# Mutating a minibinder against phosphoserine phosphatase

The target is phosphoserine phosphatase from the leotiomyceta fungi.

Target sequence: MSSTSLSYLKTNPQIIFFTDFDGTITLEDSNDFMTDNLGYGYTKRRQGNIDVLENKISFRDSFRDMLDSIKTPFNECLDQLRKNMRLDPYFAQFYYWAKDNNVPIVVLSSGMVPVIKTLLETLLGHPLDDHLTIVANEVESRDGQDINSPGGWQIKYHDDR

Starting minibinder: MYLFTLDIKQSNVSEEDGEIVERTRKVEVEVFPDDDEDEDEEEEELEAALEIIKDFLDLMEEIAKERGEEISDLPITMEELYSN

Nothing here has been measured in a lab: every structure and every outcome is a computer prediction.

## 1. E45N

On the matter of E45N, predicted binding is essentially unaffected. Glu45 sits in the binder's first helix and rests against Thr11, in a loop of the target. The shorter, neutral asparagine hydrogen-bonds to Thr11 and also lies against the target's Pro13.

A new hydrogen bond can look like progress, but polar groups must give up bonds to water to form one, which may be why the exchange comes out even. The starting design remains the parent sequence, the best design so far and the one each new mutant is built from.

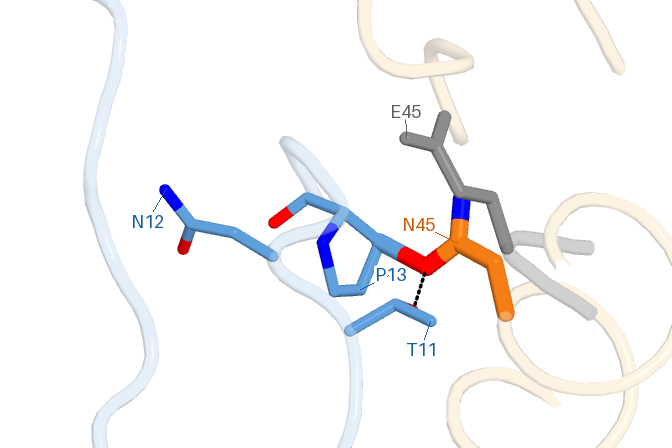
E45N near the target's Thr11, Asn12 and Pro13, with the old side chain in gray, the new one in orange and target residues in blue. Each close-up shows one of several predicted models, with close polar atoms joined by dashes; the text goes by what most predictions agree on, which may be fewer bonds.

## 2. I52F

The model suggests that I52F leaves affinity for the target far lower than before. Ile52, also in the first helix, nestles among the target's Leu6, Leu9, Pro13, Ile15 and Trp97. With phenylalanine there, the binder can no longer be placed on the target with confidence, so there are no trustworthy new contacts to inspect.

Both side chains are hydrophobic, which points to shape as the problem. A broad, rigid ring probably fits poorly into a space that suits a compact, branched chain. Ile52 stays.

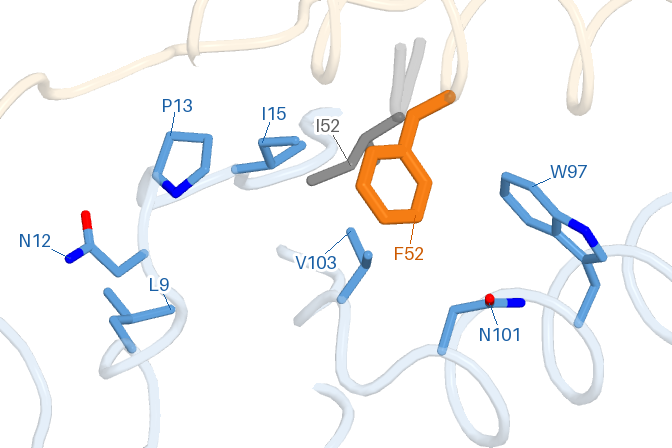
I52F with the target's Leu9, Pro13, Ile15, Trp97 and neighboring residues.

## 3. E69I

For E69I, the predicted outcome is a large loss of affinity. Glu69 lies in a binder loop and has no consistent contact with the target in the parent sequence, yet the isoleucine mutant has no reliable binding position.

The contacts do not explain this. One possibility is that the loop needs a polar, water-friendly residue to hold its shape. The mutation is dropped.

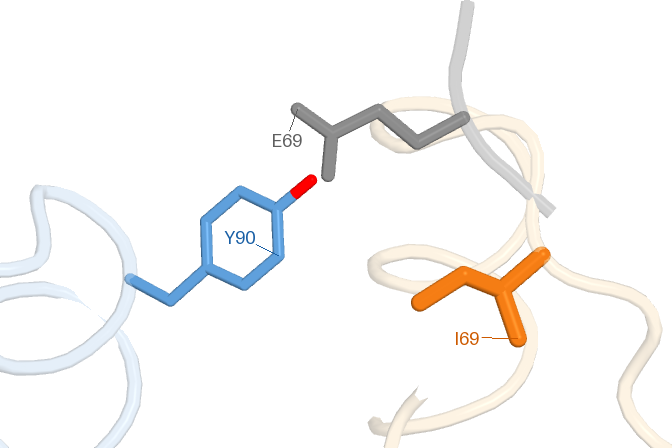
E69I laid onto the parent's pose, with the target's Tyr90.

## 4. V27A

With V27A, predicted binding suffers badly. Val27 belongs to the binder's second strand and presses against the target's Phe17. Next door, the backbone of the binder's Glu28 hydrogen-bonds to that of the target's Phe18, pairing the two strands as in a β-sheet.

Alanine yields no dependable complex. It covers less of an aromatic ring than valine does and is less inclined to form a strand, so both the packing and the pairing may be weakened. Val27 is retained.

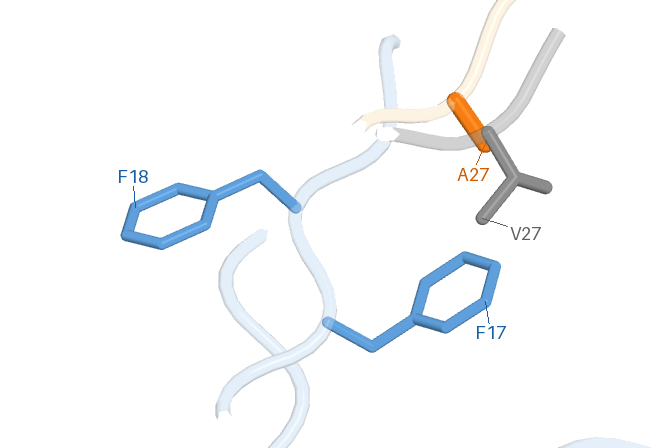
V27A beside the target's Phe17 and Phe18.

## 5. V31Q

The model puts the affinity of V31Q far below that of the parent sequence. Val31 lies further along the same binder strand, where it touches the target's Ile15. With glutamine, the arrangement of the two proteins becomes uncertain.

Valine against isoleucine is a natural hydrophobic match. Glutamine brings a longer chain and a polar amide that would probably find little to hydrogen-bond with on that side chain. The parent sequence keeps its valine.

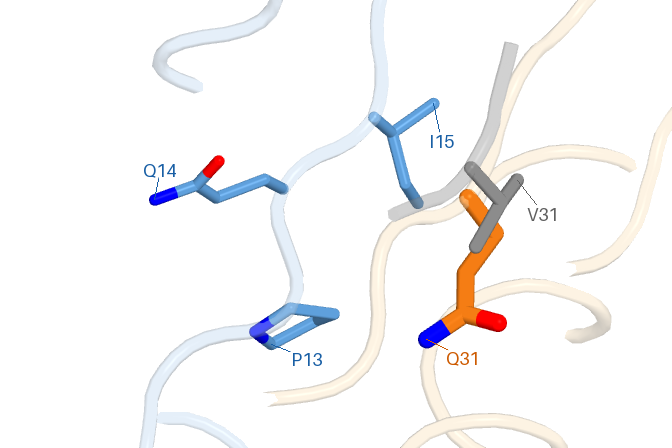
V31Q alongside the target's Pro13, Gln14 and Ile15.

## 6. A49G

The predicted result of A49G is a steep drop in affinity. Ala49, in the binder's first helix, only grazes the target's Pro13 and Ile15, but removing its methyl group leaves the model without a credible bound structure.

Such light contact seems too little to account for the whole effect. Alanine is a strong helix former while glycine loosens the backbone, so the mutation may also unsettle the helix that carries Ile52. It is not carried forward.

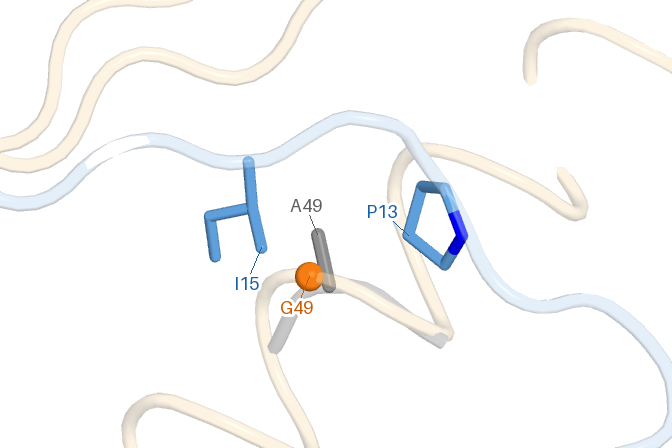
A49G superimposed on the parent's pose, with the target's Pro13 and Ile15.

## 7. E69L

As for E69L, binding is predicted to suffer heavily. The binder's loop glutamate has no regular partner on the target at this stage, and leucine, like isoleucine, gives no reliable complex.

Leucine lacks isoleucine's branch next to the backbone, so that feature is unlikely to be the common cause. Losing the charged group or adding a greasy one fits both results, though the contacts cannot settle the question. Glu69 remains.

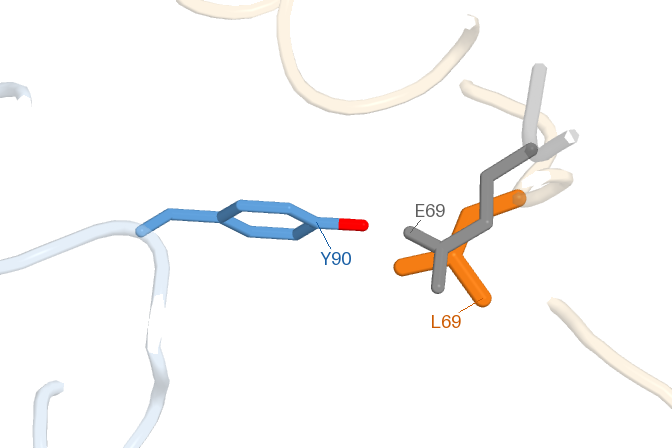
E69L shown with the target's Tyr90.

## 8. I52M

According to the model, I52M leaves affinity much lower than before. Methionine is hydrophobic and close to isoleucine in size, so it might be expected to serve equally well against the target's Leu9, Pro13, Ile15 and Trp97. Instead, no convincing binding position emerges.

Methionine is unbranched and flexible, and it may fail to fill the space as snugly. Together with I52F, this suggests that the site selects for a particular shape. The parent sequence is unchanged.

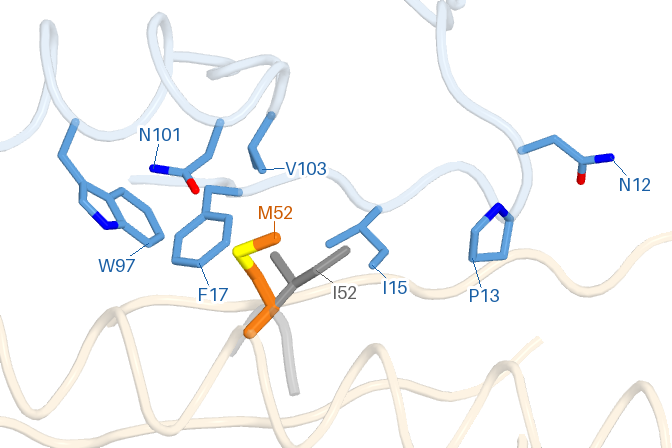
I52M among target residues including Pro13, Ile15, Phe17 and Trp97.

## 9. I52S

For I52S, the prediction is a severe loss of affinity. Serine removes most of the hydrocarbon that Ile52 offers to the target's hydrophobic patch, and the model cannot settle on a bound structure.

A small hydroxyl-bearing residue would probably leave a cavity and put a polar group in oily surroundings. Larger, similarly sized and smaller replacements have now all fared poorly, consistent with a close fit around isoleucine, which is kept.

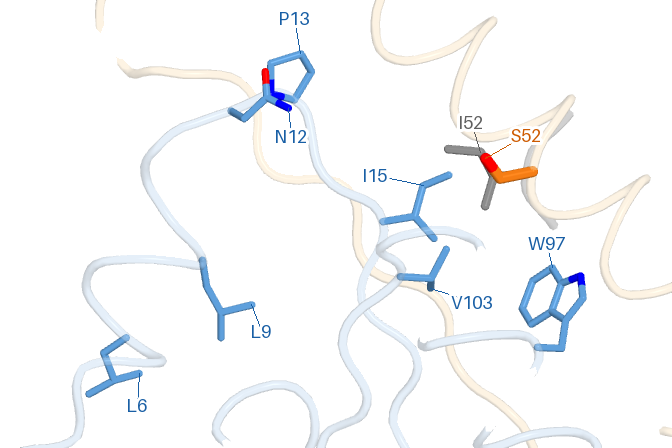
I52S with nearby target residues including Leu6, Leu9, Pro13, Ile15 and Trp97.

## 10. F56L

When it comes to F56L, predicted binding weakens sharply. Phe56 sits one helical turn beyond Ile52 on the binder and meets an aromatic cluster formed by the target's Phe17, Phe94 and Trp97. The leucine mutant cannot be positioned with any certainty.

Leucine preserves hydrophobicity but has less reach and no flat face. The likely cost is the close ring-to-ring packing that spans the target's strand and helix. Phe56 stays in place.

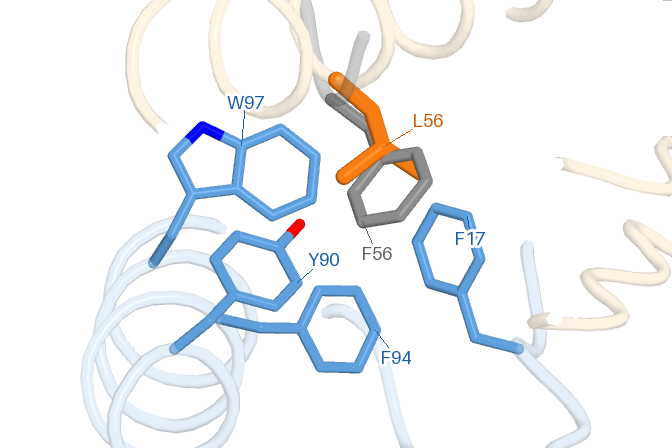
F56L facing the target's Phe17, Tyr90, Phe94 and Trp97.

## 11. E51Q

The model suggests that E51Q lowers affinity, clearly but less drastically than the preceding mutations. Glu51, in the binder's first helix, leans on the target's Leu9, whereas glutamine makes no lasting contact.

The effects spread further. The binder's Val29 and Val31 lose touch with the target's Ile15, and Glu45 parts from Thr11, while Ala49 moves up against Ile15. This looks like a small shift of the binder that loosens its strand packing, although it is unclear why removing this charge would cause one. The mutation is set aside.

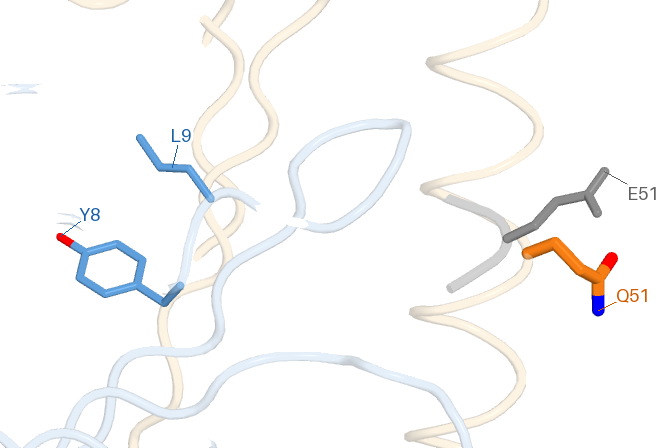
E51Q next to the target's Tyr8 and Leu9.

## 12. F56M

The computed outcome for F56M is a major loss of affinity. Methionine is longer than leucine and often packs well against aromatic rings, but substituting it for the binder's Phe56 again leaves the complex poorly defined.

Neither nonaromatic replacement works in the predictions. The target's Phe17, Phe94 and Trp97 appear to need the bulk and flat surface of a ring, so the parent sequence holds on to phenylalanine.

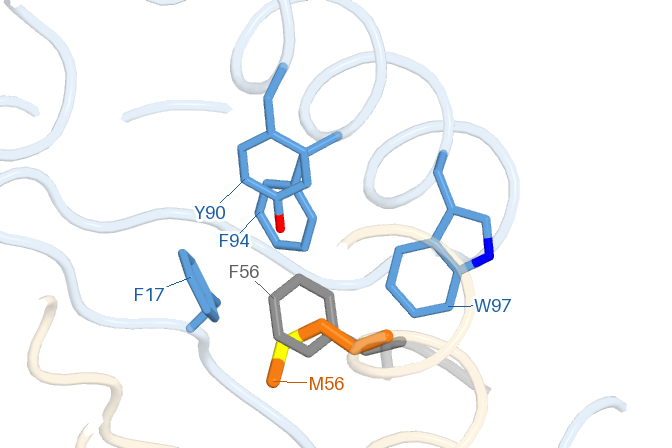
F56M with the target's Phe17, Tyr90, Phe94 and Trp97.

## 13. E30Q

On the matter of E30Q, predicted binding improves. Glu30, in the binder's second strand, forms a backbone hydrogen bond with the target's Ile16 and lies against Phe18. Glutamine does exactly the same, so the contacts alone do not explain the gain.

What changes is the charge. A neutral amide may be easier than a carboxylate to shield from water beside a hydrophobic ring. The same substitution hurt at position 51, so its value evidently depends on the setting. The E30Q mutant becomes the new parent sequence.

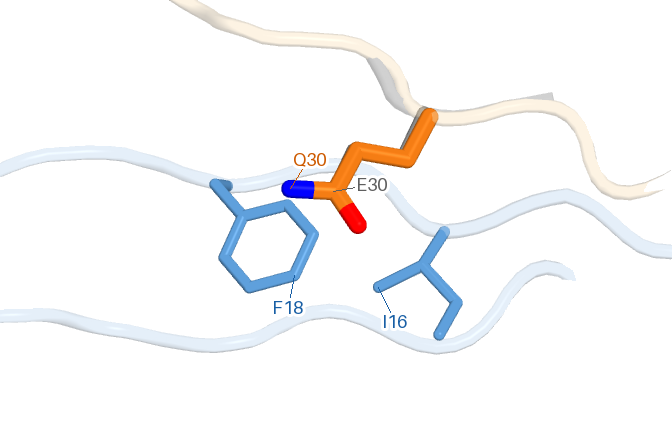
E30Q beside the target's Ile16 and Phe18.

## 14. F32G

The model indicates that F32G leaves affinity far below that of the new parent sequence. Phe32 sits in the loop just past the binder's second strand. Its backbone hydrogen-bonds to the target's Gln14, and it packs against both Gln14 and Ile16.

With glycine, no trustworthy binding position is found. Glycine could still make the backbone bond in principle, but losing the ring and gaining flexibility probably lets this end of the strand pairing fray. Phe32 is kept.

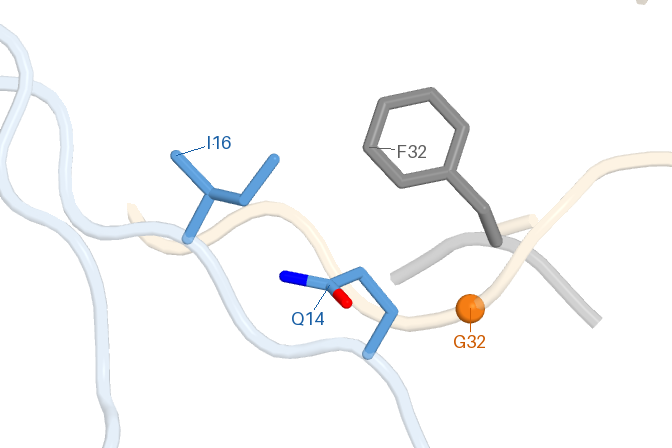
F32G near the target's Gln14 and Ile16.

## 15. A49W

For A49W, the expected outcome is a large fall in affinity. In the current parent sequence, the binder's Ala49 rests on the target's Pro13. Swapping in tryptophan, the largest side chain, leaves the model unsure where the binder belongs.

The helix passes close to the target here, and there is probably no room for so much bulk. Given the glycine result, alanine seems to strike a balance, supporting the helix while taking up little space. It stays.

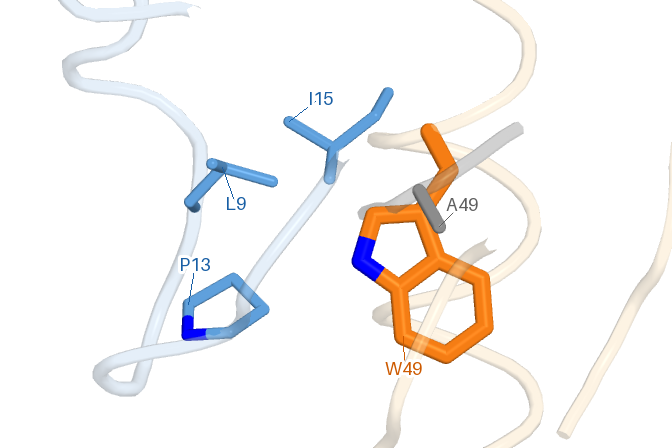
A49W with the target's Leu9, Pro13 and Ile15.

## 16. E66I

With E66I, modelled binding deteriorates greatly. Glu66 lies toward the end of the binder's first helix and only brushes the target's Gln93. The isoleucine mutant produces no reliable complex.

That faint contact offers little explanation. Isoleucine may be a poor choice for a spot that is probably exposed to water, echoing the results at position 69. The parent sequence retains Glu66.

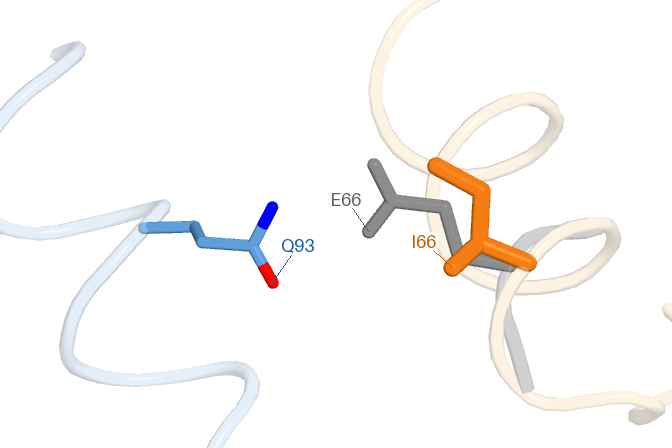
E66I overlaid on the parent's pose, with the target's Gln93.

## 17. Q10T

The model suggests that Q10T leaves affinity for the target higher than before. Gln10, in the binder's first strand, has no persistent contact with the target, whereas threonine packs against the target's Tyr90.

Other contacts adjust too. The binder's Ala64 now meets Tyr90, Arg23 rests on the target's Leu27, and Arg25 packs against Asp88, while Arg67 gives up a salt bridge to Asp88. Threonine is compact and favors strands, so it may both steady the binder and help it close around the tyrosine ring. Q10T is carried forward.

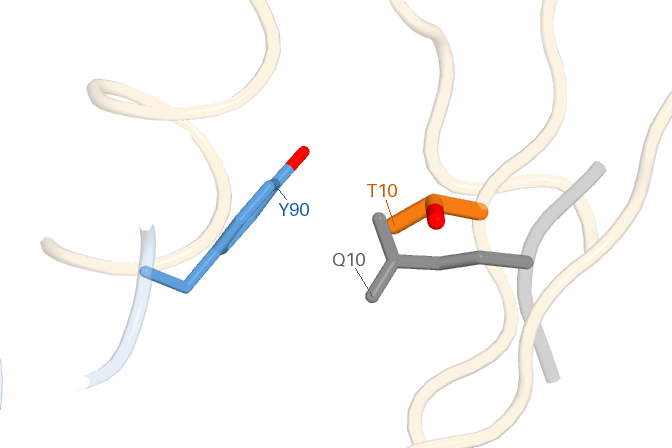
Q10T next to the target's Tyr90.

## What this target wants from a binder

The best design combines E30Q and Q10T, and its predicted binding is far better than that of the starting design, with a confidently modelled interface.

Final minibinder: MYLFTLDIKTSNVSEEDGEIVERTRKVEVQVFPDDDEDEDEEEEELEAALEIIKDFLDLMEEIAKERGEEISDLPITMEELYSN

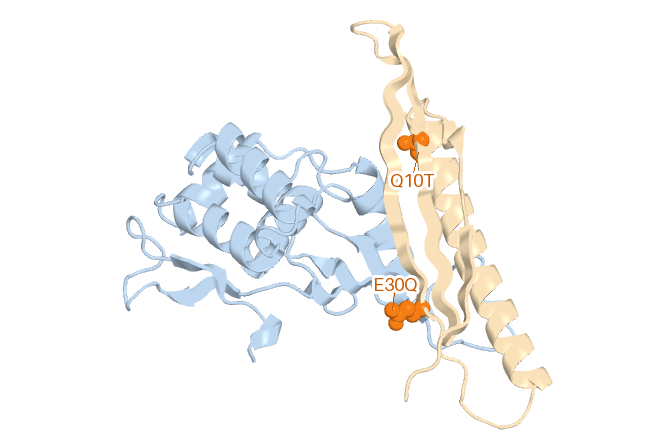
The whole final complex, with the target in pale blue, the binder in pale orange and the side chains that differ from the start as orange spheres.

The predictions favor a binder that pairs a strand with the target's own. Binder positions 28, 30 and 32 make backbone hydrogen bonds to the target's Phe18, Ile16 and Gln14, while valines at 27, 29 and 31 cover Phe17 and Ile15. Neutral glutamine is preferred to glutamate at 30, and phenylalanine to glycine at 32.

Alongside that strand, they favor a helix with a closely fitted hydrophobic face. This means branched isoleucine at 52, an aromatic ring at 56 for the target's Phe17, Phe94 and Trp97, and small alanine at 49 against Pro13. Glutamate does better than glutamine at 51, while position 45 accepts asparagine as readily as glutamate.

The target's Tyr90 provides another anchor, surrounded in the final model by the binder's Thr10, Arg25, Met60, Ile63, Ala64, Arg67 and Glu69. Glu69 now hydrogen-bonds to it, and Arg25 forms a salt bridge with the target's Asp88. Compact threonine is favored over glutamine at position 10.

The predictions argue against reshaping the hydrophobic contacts, even conservatively, and against shrinking Val27 or making Val31 polar. They also disfavor glycine at 32 or 49, bulk at 49, and greasy replacements for the glutamates at 66 and 69.